The target is dTDP-4-dehydrorhamnose 3,5-epimerase from Chloroflexota.

Target sequence: MMGQQPGELESLIEIGKSFAQTYQPVLDFAGWKVAMLRYFDVVAPEHFHRVERHWNTNEVFILTAGEAYLIVLAGDTRPHLPFFALPMELNVAYNVKQSVWHHVLMSPDAHIVLFERSETGPQSTDYAPLPDELIAQIRAQIRL

Starting binder sequence: MSSSSLSESVMSDEAFEKLLKKFSPEQQAKIKAIREKVKALAKELGRPVANDKELLMYQIFRFVGPPKKQ

Computed backbone of the complex, before any changes:
Amino acid sequence: MMGQQPGELESLIEIGKSFAQTYQPVLDFAGWKVAMLRYFDVVAPEHFHRVERHWNTNEVFILTAGEAYLIVLAGDTRPHLPFFALPMELNVAYNVKQSVWHHVLMSPDAHIVLFERSETGPQSTDYAPLPDELIAQIRAQIRL
Amino acid sequence: MSSSSLSESVMSDEAFEKLLKKFSPEQQAKIKAIREKVKALAKELGRPVANDKELLMYQIFRFVGPPKKQ
Repeated sequence: MMGQQPGELESLIEIGKSFAQTYQPVLDFAGWKVAMLRYFDVVAPEHFHRVERHWNTNEVFILTAGEAYLIVLAGDTRPHLPFFALPMELNVAYNVKQSVWHHVLMSPDAHIVLFERSETGPQSTDYAPLPDELIAQIRAQIRL
Repeated sequence: MSSSSLSESVMSDEAFEKLLKKFSPEQQAKIKAIREKVKALAKELGRPVANDKELLMYQIFRFVGPPKKQ
């Protein structure tokens, strides 16, 4: 047999793929979820109104195409200053630690690979709106 | 006059119940929790937030996945 048989390949690797314009989990193994993130309304700068945090997972972001900003804020109970609007570099891994207030803003052509714990859900996720003035201040630093 | 402007931004109760029926009881519990968090955002702002339905659907897709038969 010169080539691989189909059943043998599937027992050796999993292949996850998505071109959907959204967040799409593509692999789930050993308690981790790998997802593809493409542009949709939630990551659009003009719709930015809130940040989120997760008590039970870090979240790793890797920009593989286009442009994106990773927004992080201080705060234990509620987000508060300082904020950082970090321009992401291509092919660099950014590890947002658990409980850190964050959001990502993307250009329409941006692609992000994302990792987070599989058990993350509403029970371990907090959302907080930001005041309009702070949104405007953050957006003033964004070139998307 | 009804207070429909807030409920129109967040998926209506009728549409939400139709959505829930597609999911298992375990999934429904998570979906209800997600909806309450989205509604809490709108309440905290004192107005509907843009794209509340999209935020709801994204969180369902992310944390719950496709409907499971049960």

All structures and effects of edits here are computed predictions, not measurements.

The binder's L55, in helix 4, rests against the target's R50. Hypothetically, would L55Y make binding worse or better? Better, by prediction, and this mutant becomes the current lead. The tyrosine keeps R50, reaches the target's V42 and Y127, and hydrogen-bonds to its E52. A ring tipped with a hydroxyl probably suits this partly greasy, partly charged patch.

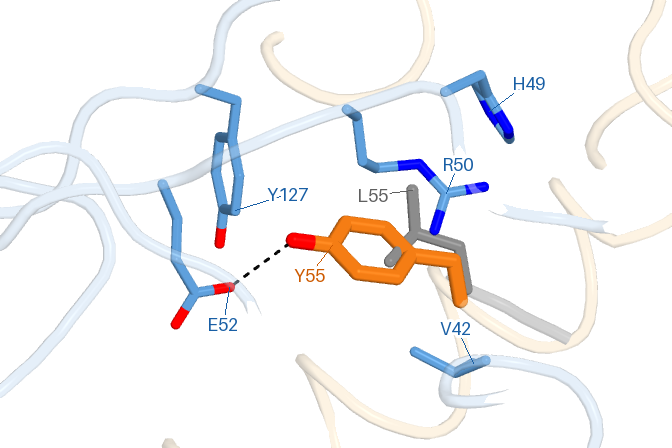
L55Y beside the target's V42, R50, E52 and Y127, with the old side chain gray, the new one orange and target residues blue. Dashes in these pictures mark polar contacts in a single prediction; the text counts only contacts that most of the models share.

In helix 3, the binder's K37 hydrogen-bonds to the target backbone at P122 and T125. In helix 4, F61 touches the target's Q24 and P25, and F63 covers its T120–P122 loop and T125. Could K37R, F61Y and F63Y together give a tighter hold? No, the predicted hold is far looser. No reliable bound arrangement emerges, and the blame cannot be divided among the edits.

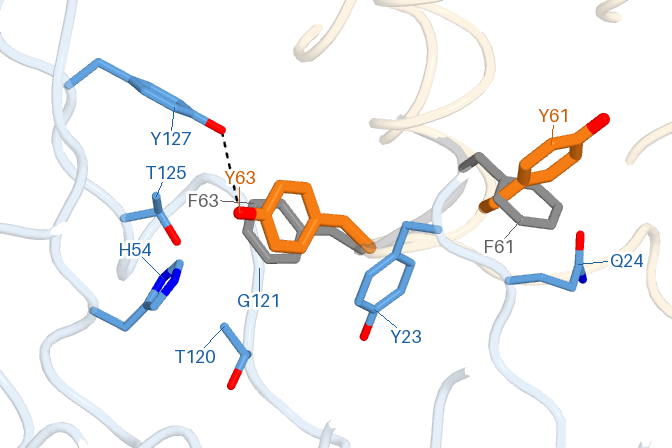
F61Y and F63Y near the target's Y23, Q24, T120 and Y127.

The binder's R62, in helix 4, forms salt bridges with the target's E52, E59 and E116. Does R62H, combined with K37Q and F63I, strengthen or weaken the complex? It greatly weakens the modelled complex, leaving the binder's placement uncertain. Losing two positive charges, one facing an acidic cluster, is a plausible cause, though no edit is isolated.

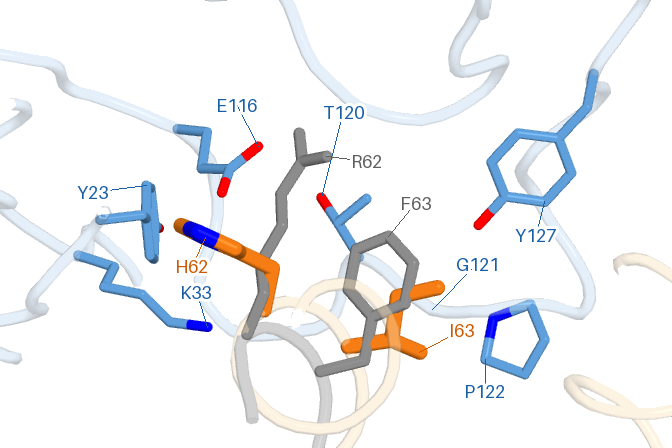
R62H and F63I, overlaid on the earlier pose, near the target's Y23, E116 and P122.

Is F63H alone, replacing the ring against the target's T120–P122 loop, expected to increase affinity? No; a large decrease is expected, with no dependable pose. Histidine is smaller and more polar, and this particular lead may rely on phenylalanine's nonpolar packing.

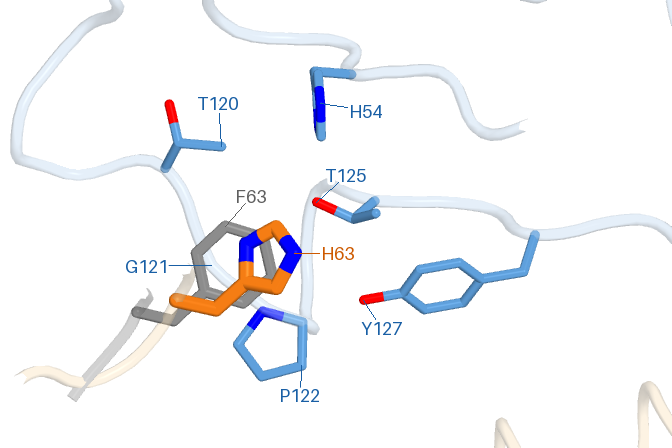
F63H, overlaid on the earlier pose, near the target's T120, G121 and P122.

Is F63W, a larger ring against that same loop, deleterious to binding? Yes, it is predicted to be. Tryptophan adds contacts with the target's H54 and E116 and a hydrogen bond to Y127, but loses T125. Its bulk may fit less well despite the extra contacts.

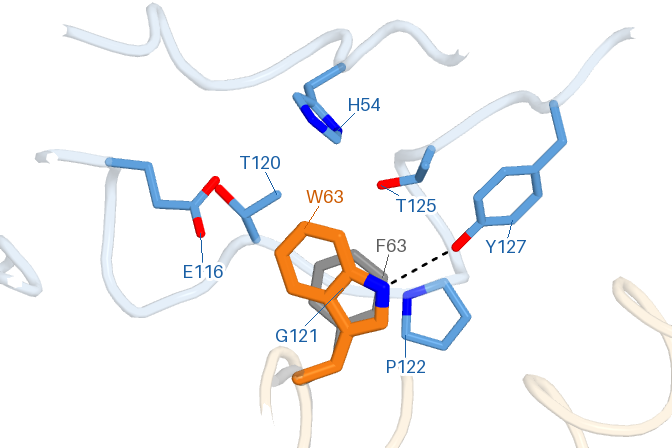
F63W among the target's H54, E116, P122 and Y127.

The binder's loop residue N51 touches the target's H47 and hydrogen-bonds to R50 and the D41 backbone. Would N51D make binding worse or better? The prediction is better, and the edit joins the lead. Aspartate forms a salt bridge with the target's R50, and that charge pairing likely outweighs the lost backbone bond.

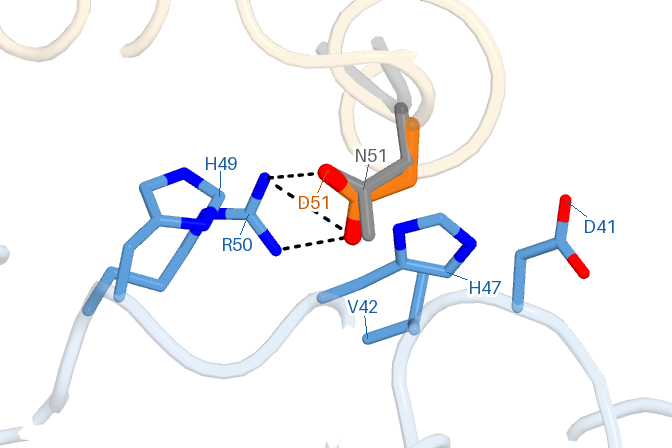
N51D beside the target's D41, H47 and R50.

The binder's E44, in helix 3, pairs with the target's R78 and touches P129. Could E44D tighten the hold? No, the modelled hold stays similar, and the lead is unchanged. The shorter acid keeps both contacts, so either length seems to serve.

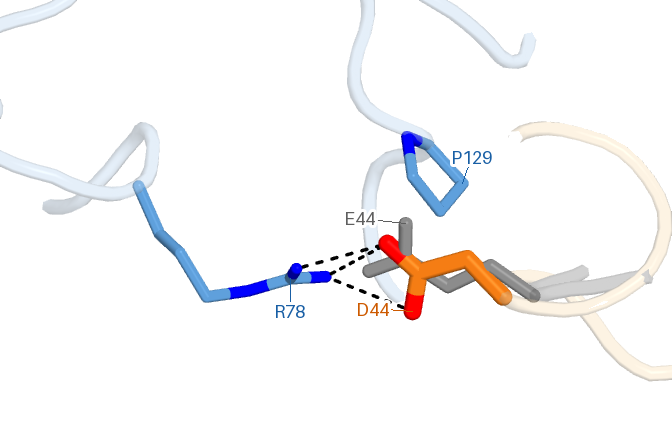
E44D with the target's R78 and P129.

The binder's loop residue V49 touches the target's H49, while D51 and Y55 both engage its R50. Does V49L, with the reversions D51N and Y55L, strengthen or weaken the complex? It weakens it sharply in the prediction. L49 still meets H49, but L55 only grazes the target, and the binder's salt bridges from positions 51 and 52 to R50 vanish. Undoing two earlier gains probably explains much of this.

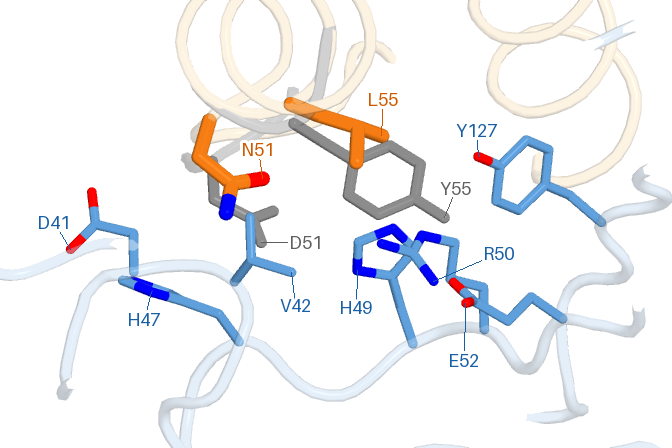
D51N and Y55L near the target's D41, V42, R50 and E52.

The binder's F63 still lies on the target's T120–P122 loop. With D51 in place, is F63H expected to raise affinity? No; a steep drop is expected again, without a credible pose. The added salt bridge apparently cannot compensate.

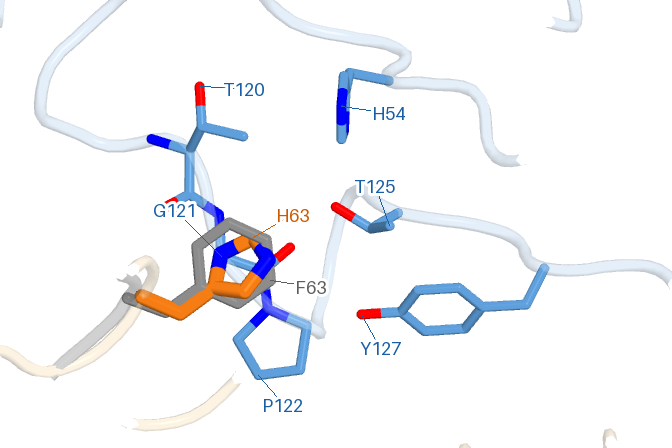
F63H, overlaid on the earlier pose, by the target's H54, T120 and P122.

The binder's K37 lies against the target's Y127 while bonding to the backbone at P122 and T125. Is K37M deleterious? Yes, severely so by prediction, and no convincing complex forms. Methionine offers similar reach but lacks the charged amino group, suggesting that those hydrogen bonds matter.

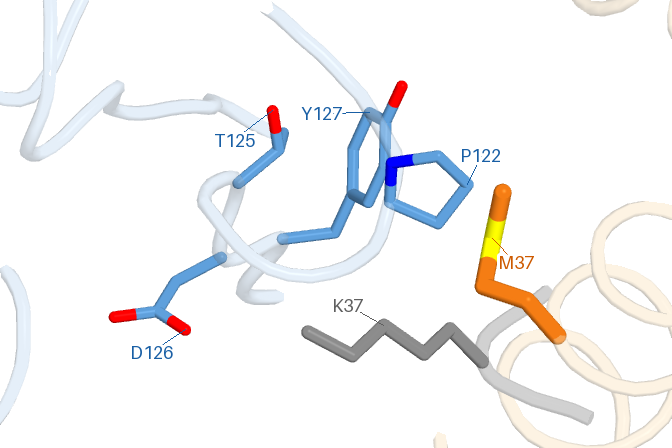
K37M near the target's P122, T125 and Y127.

The binder's E44 pairs with the target's R78, Y58 in helix 4 contacts the target's Y23, F40 and V42, and R62 meets the acidic cluster. Would E44A, Y58W and R62N make binding worse or better? Much worse, as computed, with the pose left unresolved. Lost salt bridges or a crowded ring could each be responsible.

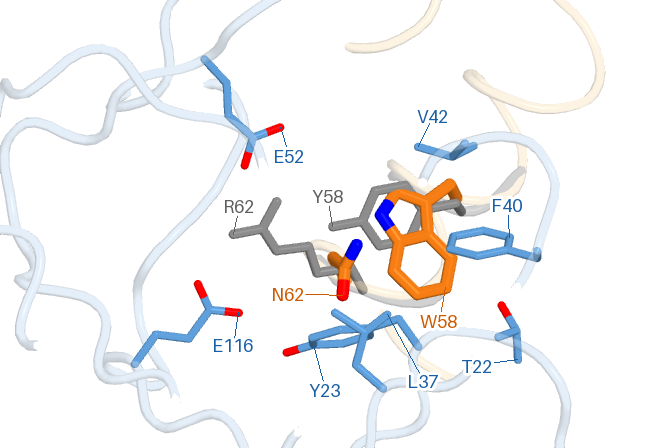
R62N and Y58W, overlaid on the earlier pose, near the target's Y23, F40, E52 and E116.

The binder's A33, in helix 3, touches the target's P122, V49 touches H49, and R62 bridges the glutamates. Could A33L, V49K and R62K give a tighter hold? Yes, a tighter hold is predicted, and all three are carried forward. L33 extends to the target's Q123, K49 stays on H49, and K62 preserves the salt bridges. The binder's Q59 also gains a hydrogen bond to the target's E52. Lysine evidently serves at 62, but no single edit can be credited.

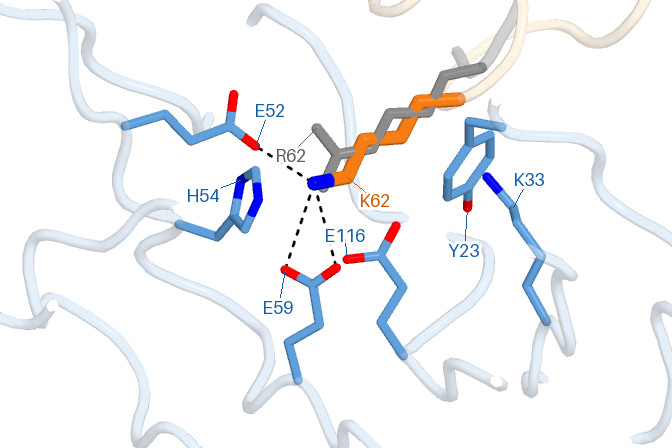
R62K with the target's E52, H54, E59 and E116.

The binder's L45, in helix 3, contacts the target's P129, K62 pairs with the glutamates, and loop residue P66 brushes the target's Q24 and P25. Do L45I, K62M and P66L strengthen or weaken the complex? They weaken the computed complex greatly, and its arrangement becomes unreliable. Removing the charge at 62 is the likeliest cause, though it is not tested alone.

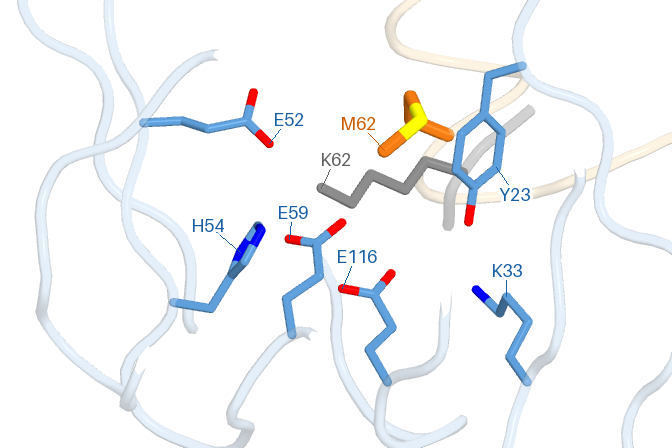
K62M, overlaid on the earlier pose, near the target's E52, E59 and E116.

The binder's E54, in helix 4, sits near a like charge, the target's D41. Is E54D expected to increase affinity? No; little change is expected, and the lead stands. Aspartate now touches the target's F40 and D41, but the repulsion presumably remains.

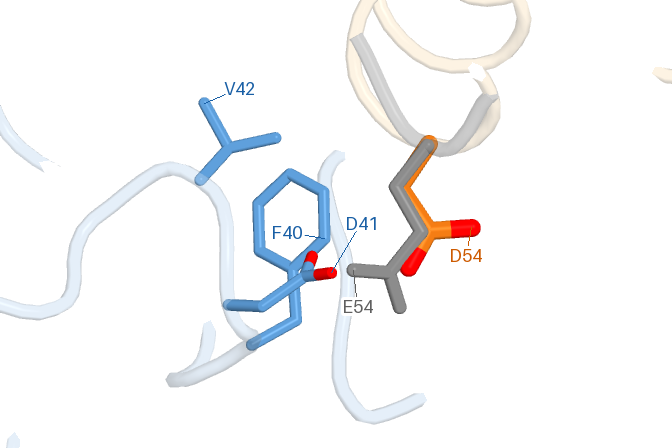
E54D next to the target's F40, D41 and V42.

Is E54D deleterious when paired with L45A, which trims the side chain on the target's P129? No; the pair is predicted to be advantageous and enters the lead. A45 scarcely reaches P129, while D54 sits as it did alone. Since E54D by itself was neutral, L45A or the combination seems responsible, though the contacts do not show why.

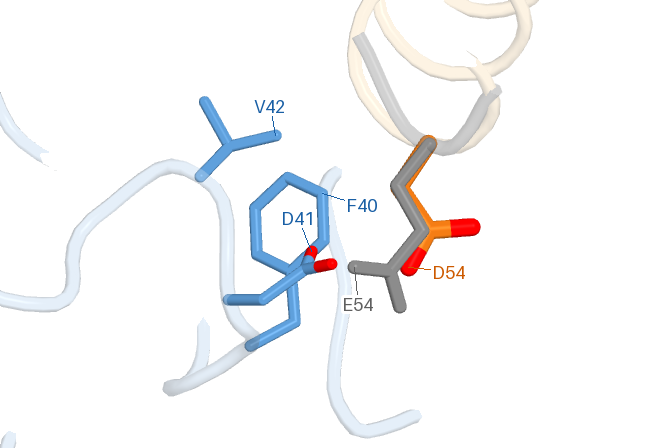
E54D, from the mutant with L45A, by the target's F40 and D41.

The binder's V38, in helix 3, has no consistent contact with the target. Would V38L make binding worse or better? Neither, by prediction, so it is not kept. Leucine reaches the target's Y127, but contacts with its F40 and Q24 slip elsewhere, perhaps cancelling any gain.

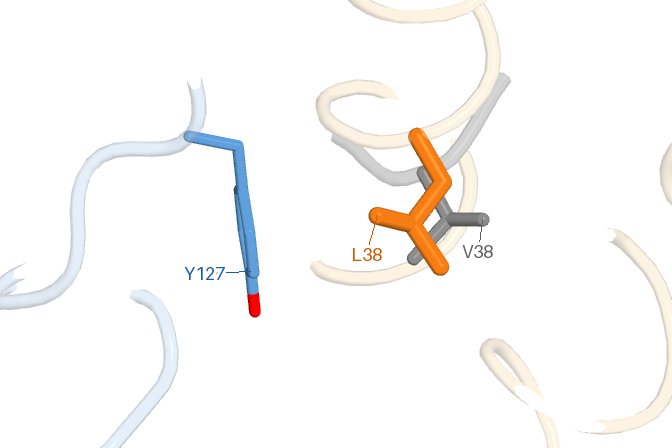
V38L with the target's Y127.

The binder's F63 now touches the target's H54 as well as the loop. Could F63H together with V38L tighten the hold? No, the predicted hold stays similar, and the lead remains. H63 stays on the loop and hydrogen-bonds to the target's T120 backbone, while L38 meets Y127. Histidine's earlier cost thus seems to depend on context, with V38L, the lead's newer edits or both cushioning it.

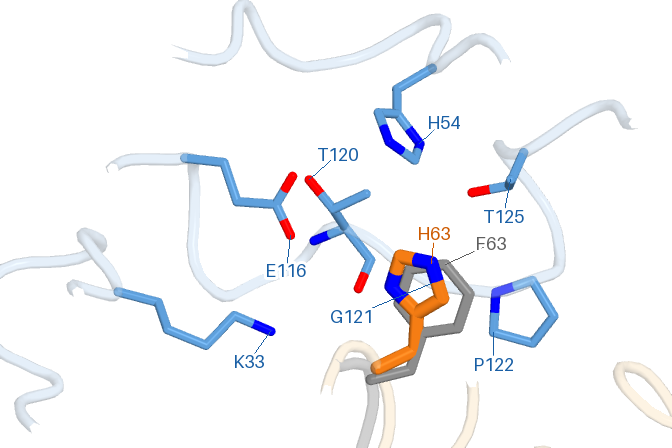
F63H among the target's H54, T120, G121 and P122.

The best design overall carries A33L, L45A, V49K, N51D, E54D, L55Y and R62K, and is predicted to bind far better than the start.

Its sequence: MSSSSLSESVMSDEAFEKLLKKFSPEQQAKIKLIREKVKALAKEAGRPKADDKDYLMYQIFKFVGPPKKQ

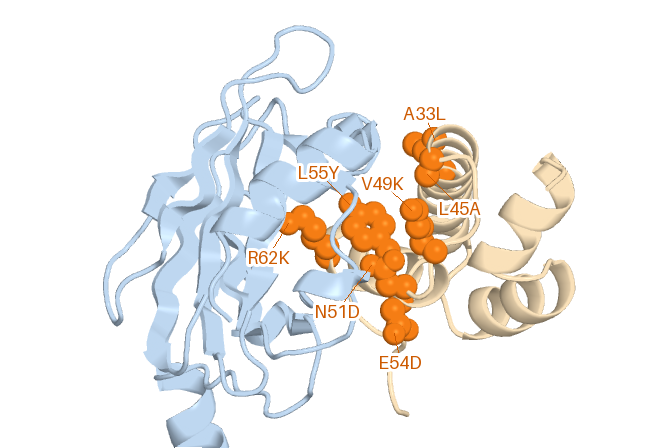
The whole final complex, with the target pale blue, the binder pale orange and changed side chains as orange spheres.

Against this target, the predictions favor a binder anchored by helices 3 and 4 and the loop between them. Position 37 wants lysine to bond with the target backbone at P122 and T125. Position 62 appears to need lysine or arginine facing the target's glutamates, although its neutral replacements were only tried alongside other edits. The target's R50 is best met by aspartate at binder position 51 and tyrosine at 55, whose hydroxyl also reaches the target's E52.

Phenylalanine is the safest choice at 63, against the target's T120–P122 loop. Either acid works at 44, opposite the target's R78, and 45 can be small. The predictions argue against removing the charges at 37 and 62, enlarging 63 to tryptophan, or placing histidine there without support from the rest of the binder.